# A three-helix minibinder against ribosomal protein uL22

The starting design was a 68-residue minibinder whose three helices lay against a largely helical face of bacterial uL22, a protein of the large ribosomal subunit.

Target sequence: MEYQATTKYIRTSTRKVRLIADAIRGKRVDRAIAILAMTPKIAAEPILKTLLSAIANAKKTVADAHTLGITQIIVMGGPVMKRFHAVSRGMAHAYKKRMTHVKIVIEEKGDQPSSKAGK

Starting binder sequence: DDEEEEEERYIEAALALSSKVLSALFSSGDDDEESREIARAYEALRRRILRAIRNGEIDPEAVLRALQ

Backbone model:
């Protein structure tokens, strides 16, 4: 089962959000929360909120959140400009900067005894 | 001890806080006060960690590597 959440209007560039997303992609949610706490970037806060929302959606089905892992993080920027008609490269301008959207997909991970048994 | 042990202490604190955050989310009862306390603890720990990184007390890349 997959669970997901999306946050819009992150006031940080798509590149900065993607860097943080790359750091947590594929991690279990407990690791991801800790990584976000240790990340010295302002974009870590909205990513955490998105992750917590996805985890909250999972609680209806999942008995233990520690079994959840991040399978996808999709970082999207909004349109840089809405009216691109008849403008040259140097005259293009963005009407909708700061429309970075992040979608986090989490899934129950299978039991990995070697990792857990390593205590 | 040395700086690597201090980094492990912060990593353990972050993981413990992560576990508390998850427990609060999975609480079936009324969790408004617990959720606010945990959010404050998360923010306080995050500020302490960021200060330690700024002061050179811990290496952020080493910590992030250990959490991966």
């Amino acid at each position: 089962m997959e669970y997901q959440a999306t946050t819009k209007y992150i006031r940080t560039s798509t590149r900065k959000v993607r860097l943080i997303a790359d750091a947590i992609r594929g991690k279990r949610v407990d690791r991801a929360i800790a990584i976000l706490a240790m990340t010295p970037k302002i974009a870590a806060e909205p990513i955490l909120k998105t992750l917590l929302s996805a985890i909250a959606n999972a609680k209806k089905t999942v008995a233990d959140a520690h079994t959840l892992g991040i399978t996808q993080i999709i970082v999207m920027g909004g349109p840089v400009m809405k009216r691109f008609h008849a403008v040259s490269r140097g005259m293009a301008h963005a009407y909708k900067k700061r429309m970075t959207h992040v979608k986090i997909v989490i899934e129950e991970k299978g039991d990995q005894p070697s990792s857990k048994a390593g205590k | 001890d040395d700086e690597e042990e201090e980094e492990e202490r912060y990593i353990e604190a972050a993981l413990a806080l992560s576990s508390k955050v998850l427990s609060a989310l999975f609480s079936s009862g009324d969790d408004d006060e617990e959720s606010r306390e945990i959010a404050r603890a998360y923010e306080a720990l995050r500020r302490r960690i960021l200060r330690a990184i700024r002061n050179g007390e811990i290496d952020p890349e080493a910590v992030l590597r250990a959490l991966q």

All structures and binding outcomes described here were computed, and none was measured.

Binder helix 1 ran from the target's M38, past D30 and I33, to I55 and K59. Helix 2 supplied Y42 and R46, which hydrogen bonded to the target backbone where a helix gives way to the loop around P40. Helix 3 laid V63, L64 and L67 over the target's I35 and M38. Each mutant was made from the best design so far, the baseline, and compared with it.

## The target loop and the helix 1 face

R46W, in binder helix 2, came out behind in the prediction. The arginine had hydrogen bonded to the backbone of target L36, T39 and K41, whereas the mutant could not be placed reliably. A guanidinium group can serve several carbonyls at the end of a helix, which a bulky indole probably could not imitate.

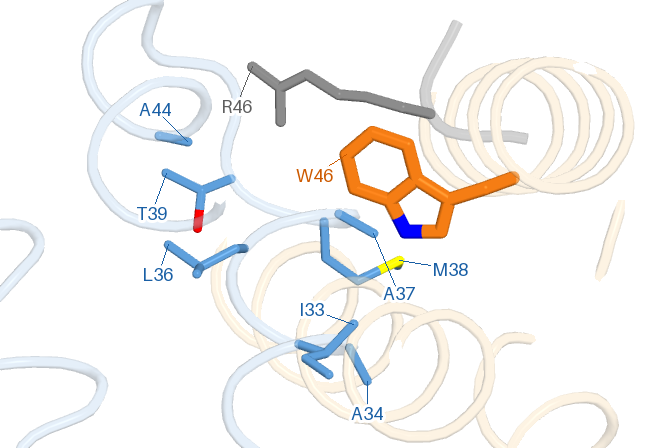
R46W is overlaid on the earlier pose near target L36, A37 and T39, with the old side chain gray, the new one orange and target residues blue. The close-ups each come from a single predicted structure, whose polar contacts are dashed; some don't hold up in repeat predictions, and the text doesn't count them.

L22Y, in binder helix 1, also fell behind the starting design. Leucine had nestled among target V29, D30, I33, I55 and A65. Tyrosine may have been too large for that site, although the mutant gave no trustworthy pose in which to check.

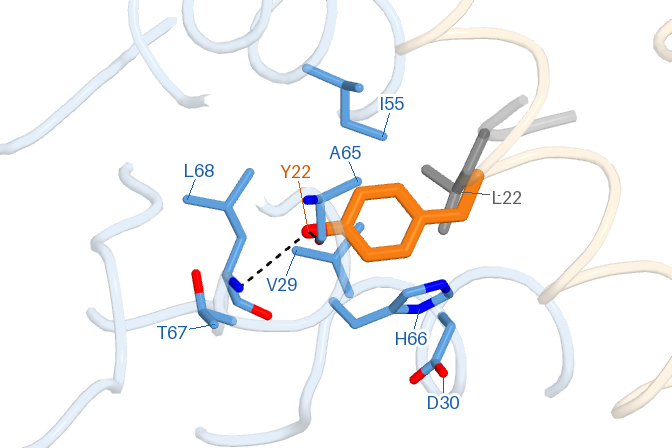
L22Y is shown with target V29, D30, I55, A65 and H66.

The paired helix 1 changes L15M and S18E lost ground in the prediction. Binder L15 had rested on target R31 and A34, while S18 had touched I33 and hydrogen bonded to the backbone of D30. The mutant's placement was uncertain. Glutamate beside the acidic D30 was a plausible liability, but its effect could not be separated from the methionine's.

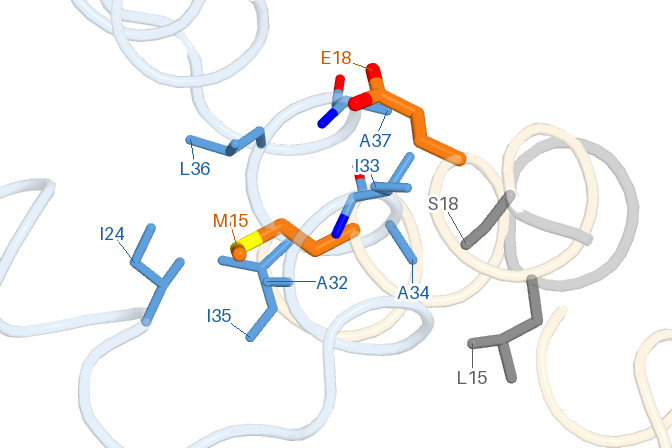
L15M and S18E are overlaid on the earlier pose, with target residues including I33, A34 and I35.

## Helix 3 and the patch around target V29

L64N, in binder helix 3, came out about level, and the starting design remained the baseline. Leucine had touched target I35, and the asparagine mutant had no dependable pose. The contacts did not explain why losing a hydrophobic side chain made so little difference.

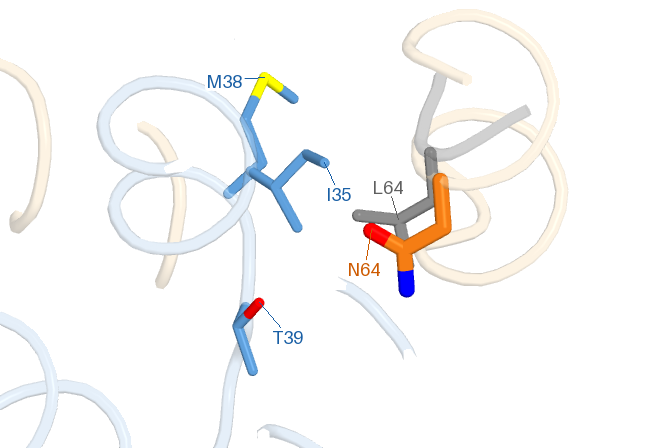
L64N is shown beside target I35, M38 and T39.

Together, L22V and L64I came out ahead in the prediction and became the baseline. Binder V22 kept target V29, D30 and A65, gave up I33 and I55, and reached H66, while position 64 shifted from target I35 to M38. Nearby, binder S23 gained a hydrogen bond to target H66, F26 met target A58, and the S18 hydrogen bond moved from the target backbone at D30 to A34. The shorter valine seemed to let helix 1 settle differently, though this mutant alone could not apportion the credit.

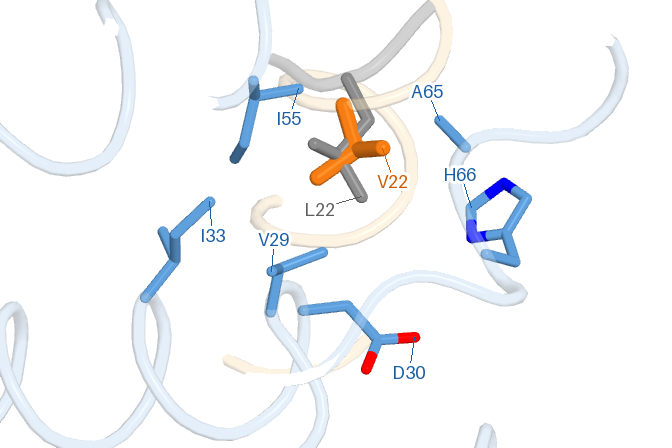
L22V is shown among target V29, D30, I33, I55, A65 and H66.

## Along helix 1 and into its loop

E6L, near the start of binder helix 1, moved ahead of the baseline and was kept. Neither glutamate nor leucine made lasting contact with the target, so the interface offered no explanation. Removing a charge from the very acidic N-terminus might have steadied the helix.

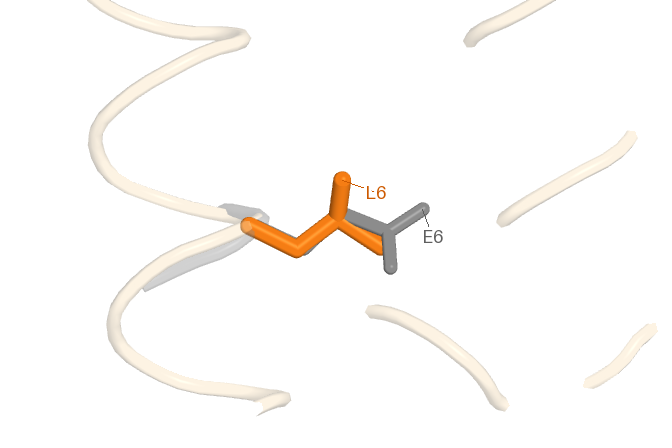
E6L is shown with no target residue near enough to draw.

Reverting the binder's valine with V22L put the design behind in the prediction. Leucine recovered target I33 and I55, and binder Y10 and A14 picked up target M38. However, binder S23 lost its hydrogen bond to target H66, and S18 swung back from target A34 to D30. Because I64 stayed in place, this comparison showed that valine itself was favored, perhaps for the hydrogen bonds it allowed its neighbors.

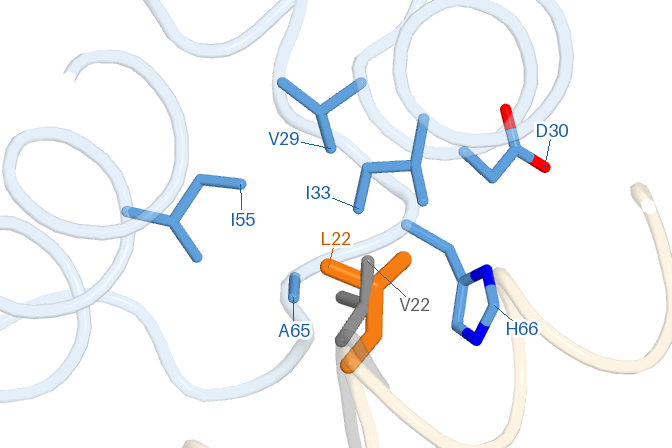
V22L is shown against target V29, D30, I33, I55, A65 and H66.

With S28D, in the loop after helix 1, the binder came out ahead, and the change was carried forward. Both serine and aspartate only grazed target K59. Attraction between the carboxylate and that lysine was a reasonable guess, but no steady salt bridge appeared.

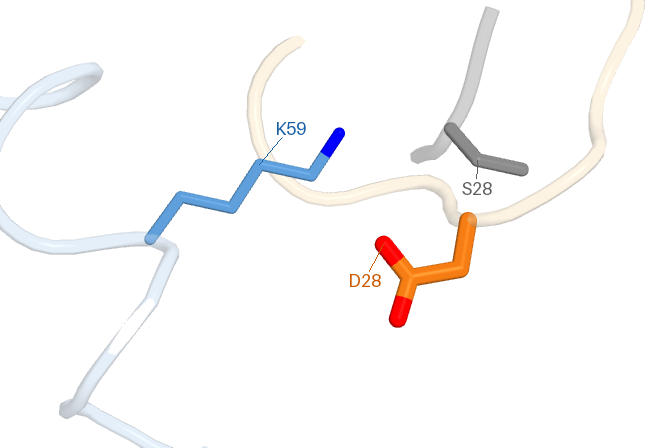
S28D is shown near target K59.

V22L, now made on the baseline containing D28, again finished behind. Leucine regained target I33 and I55 as before, the bond between binder S23 and target H66 disappeared, and binder S18 returned to target D30. The repeat strengthened the inference that the seating of the helix mattered more than how much surface this side chain covered.

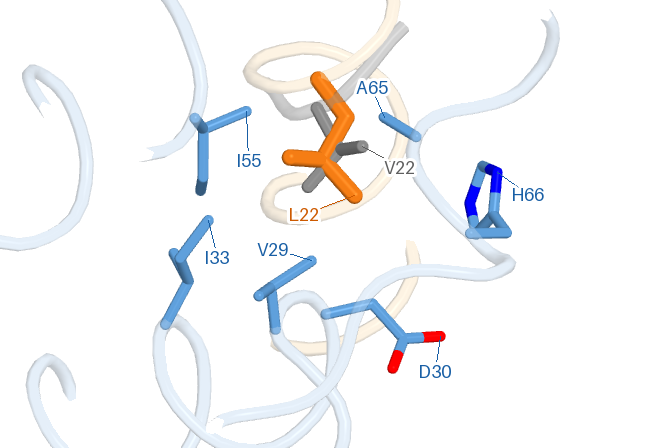
V22L in the D28 background is shown with target V29, D30, I33, I55, A65 and H66.

## Over target M38 and P40

The prediction put V63A, in binder helix 3, ahead, and it joined the baseline. Alanine still touched target M38, as valine had, and the only contact lost was the packing of binder R46 against target A37. Alanine's greater preference for helices, or a less crowded fit, might account for a gain that the contacts left unexplained.

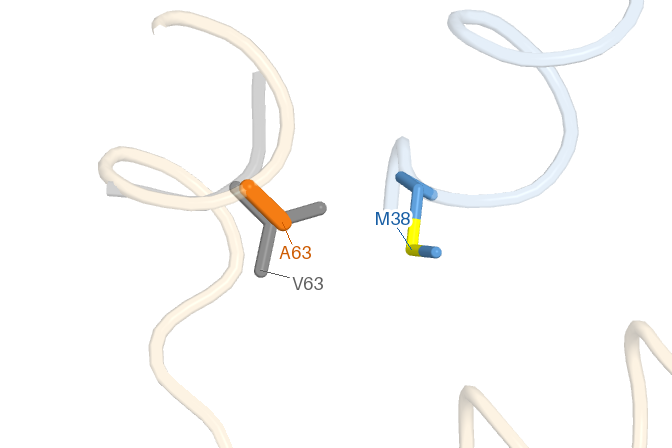
V63A is shown next to target M38.

P60R, earlier in the same helix, came out far behind. Arginine touched target P40 just as proline had, but binder R46 lost its hydrogen bonds to the backbone of target L36 and A37, and binder I49 left A37. New packing of R46 on target A37 and of L67 on target M38 did not compensate. The rigid proline may have helped position helices 2 and 3, and a positive charge near target K41 could also have been unwelcome.

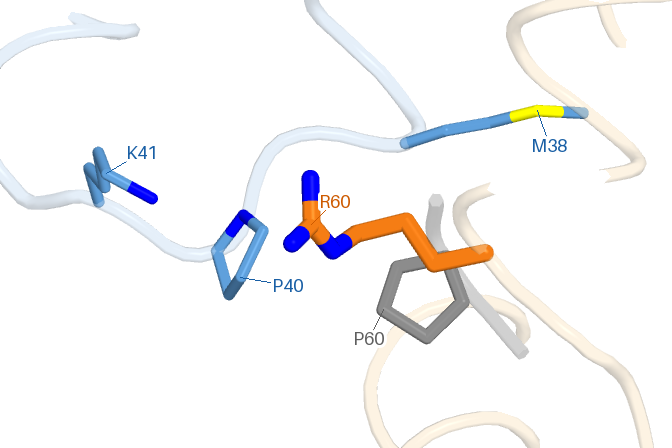
P60R is shown with target M38, P40 and K41.

## Along the target helix from D30 to M38

S18A, in binder helix 1, left the prediction essentially unchanged and was not adopted. Alanine preserved the contacts with target D30, I33 and A34 but lacked serine's hydrogen bond to the A34 backbone. That bond apparently contributed little, which also made it a less likely explanation for valine's advantage at position 22.

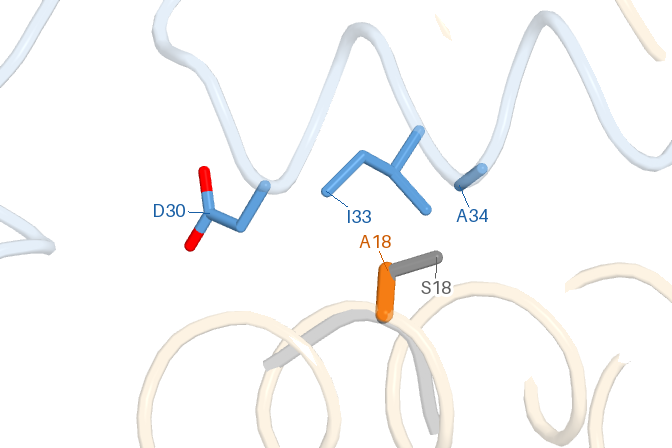
S18A is shown against target D30, I33 and A34.

I11V, also in helix 1, drew roughly even with the baseline, so isoleucine stayed. Both side chains lay against target M38, suggesting that the smaller branched residue reached far enough.

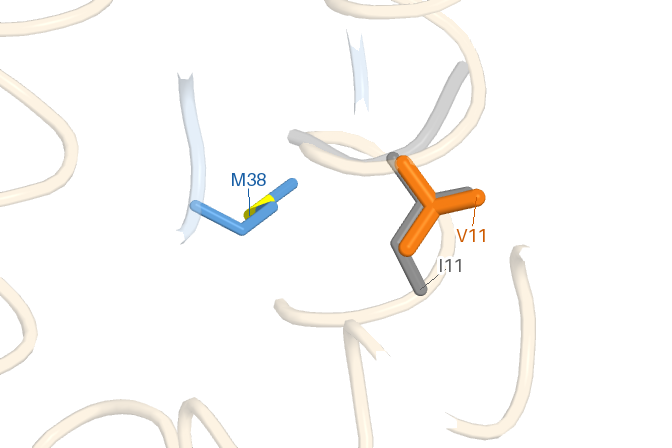
I11V is shown beside target M38.

In helix 2, R46M dropped the binder far behind in the prediction. Arginine had hydrogen bonded to the backbone of target L36, A37, T39 and K41, while methionine merely leaned on A37. Methionine is long and flexible but has no side-chain donor, so the result, like that for tryptophan, pointed to arginine's polar head as the essential feature.

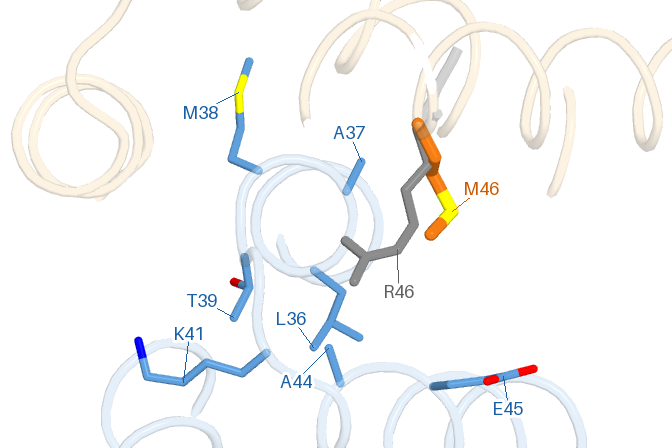
R46M is shown with target residues including L36, A37, T39 and K41.

The helix 3 change I64E trailed the baseline by a wide margin. Isoleucine by now covered target I35, M38 and T39, whereas glutamate held no stable contact. Binder I11 and A63 also left target M38, although Y10 and L67 gained it, and R46 replaced I49 in packing against target A37. Since neutral asparagine had been tolerated in the starting design, the likely problem was a charge on this nonpolar patch, or a greater reliance on the position in the later baseline.

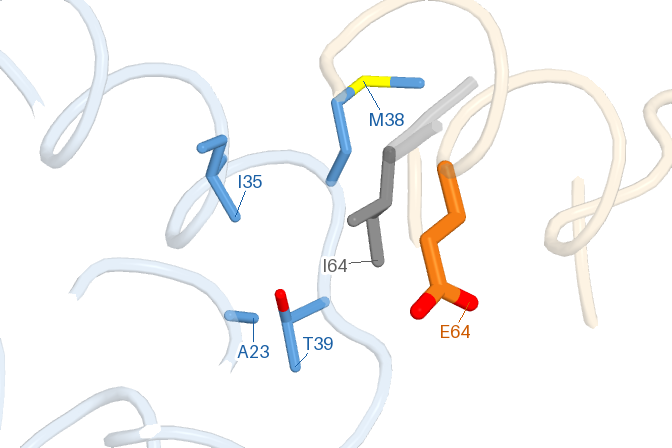
I64E is shown near target A23, I35, M38 and T39.

L67I, at the end of binder helix 3, came out behind. Isoleucine retained the backbone hydrogen bond to target R31 and the contacts with A34 and I35, but no longer packed against R31. Branching closer to the backbone probably suited this spot less well than leucine's shape did.

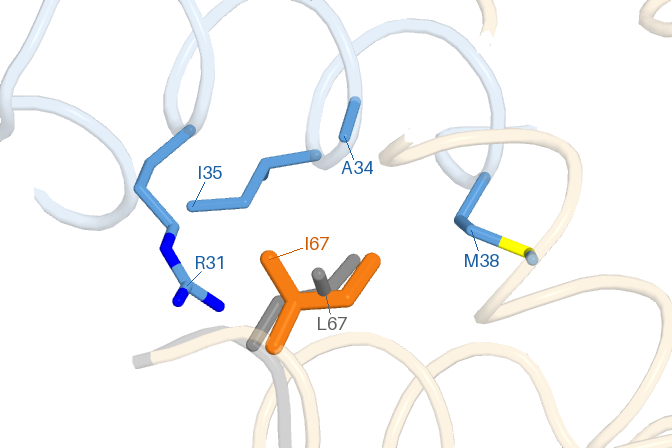
L67I is shown with target R31, A34, I35 and M38.

## The whole interface

The best design carried E6L, L22V, S28D, V63A and L64I. It came out far ahead of the start in the prediction, with a confidently modelled interface.

Final binder sequence: DDEEELEERYIEAALALSSKVVSALFSDGDDDEESREIARAYEALRRRILRAIRNGEIDPEAAIRALQ

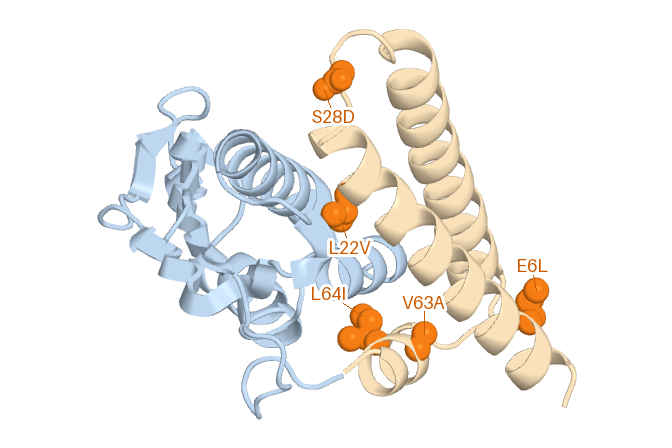
The final complex is shown with the target pale blue, the binder pale orange and the side chains that differ from the start as orange spheres.

For this target, the predictions favored an arginine at binder position 46, donating hydrogen bonds to the target backbone between L36 and K41. Around the target's I35, M38 and P40, they favored a nonpolar helix 3 face, with proline at 60, alanine at 63 and leucine at 67. Isoleucine suited position 64, though its advantage over leucine was never isolated. On helix 1, they preferred a compact valine at 22, with S23 reaching target H66, and accepted serine or alanine at 18 and isoleucine or valine at 11. Binder L6 and D28 helped without firm contacts, while F26 and Y42 sat in the interface untested. The predictions argued against replacing binder R46, enlarging position 22, putting isoleucine at 67, pairing M15 with E18, or introducing arginine at 60 or glutamate at 64.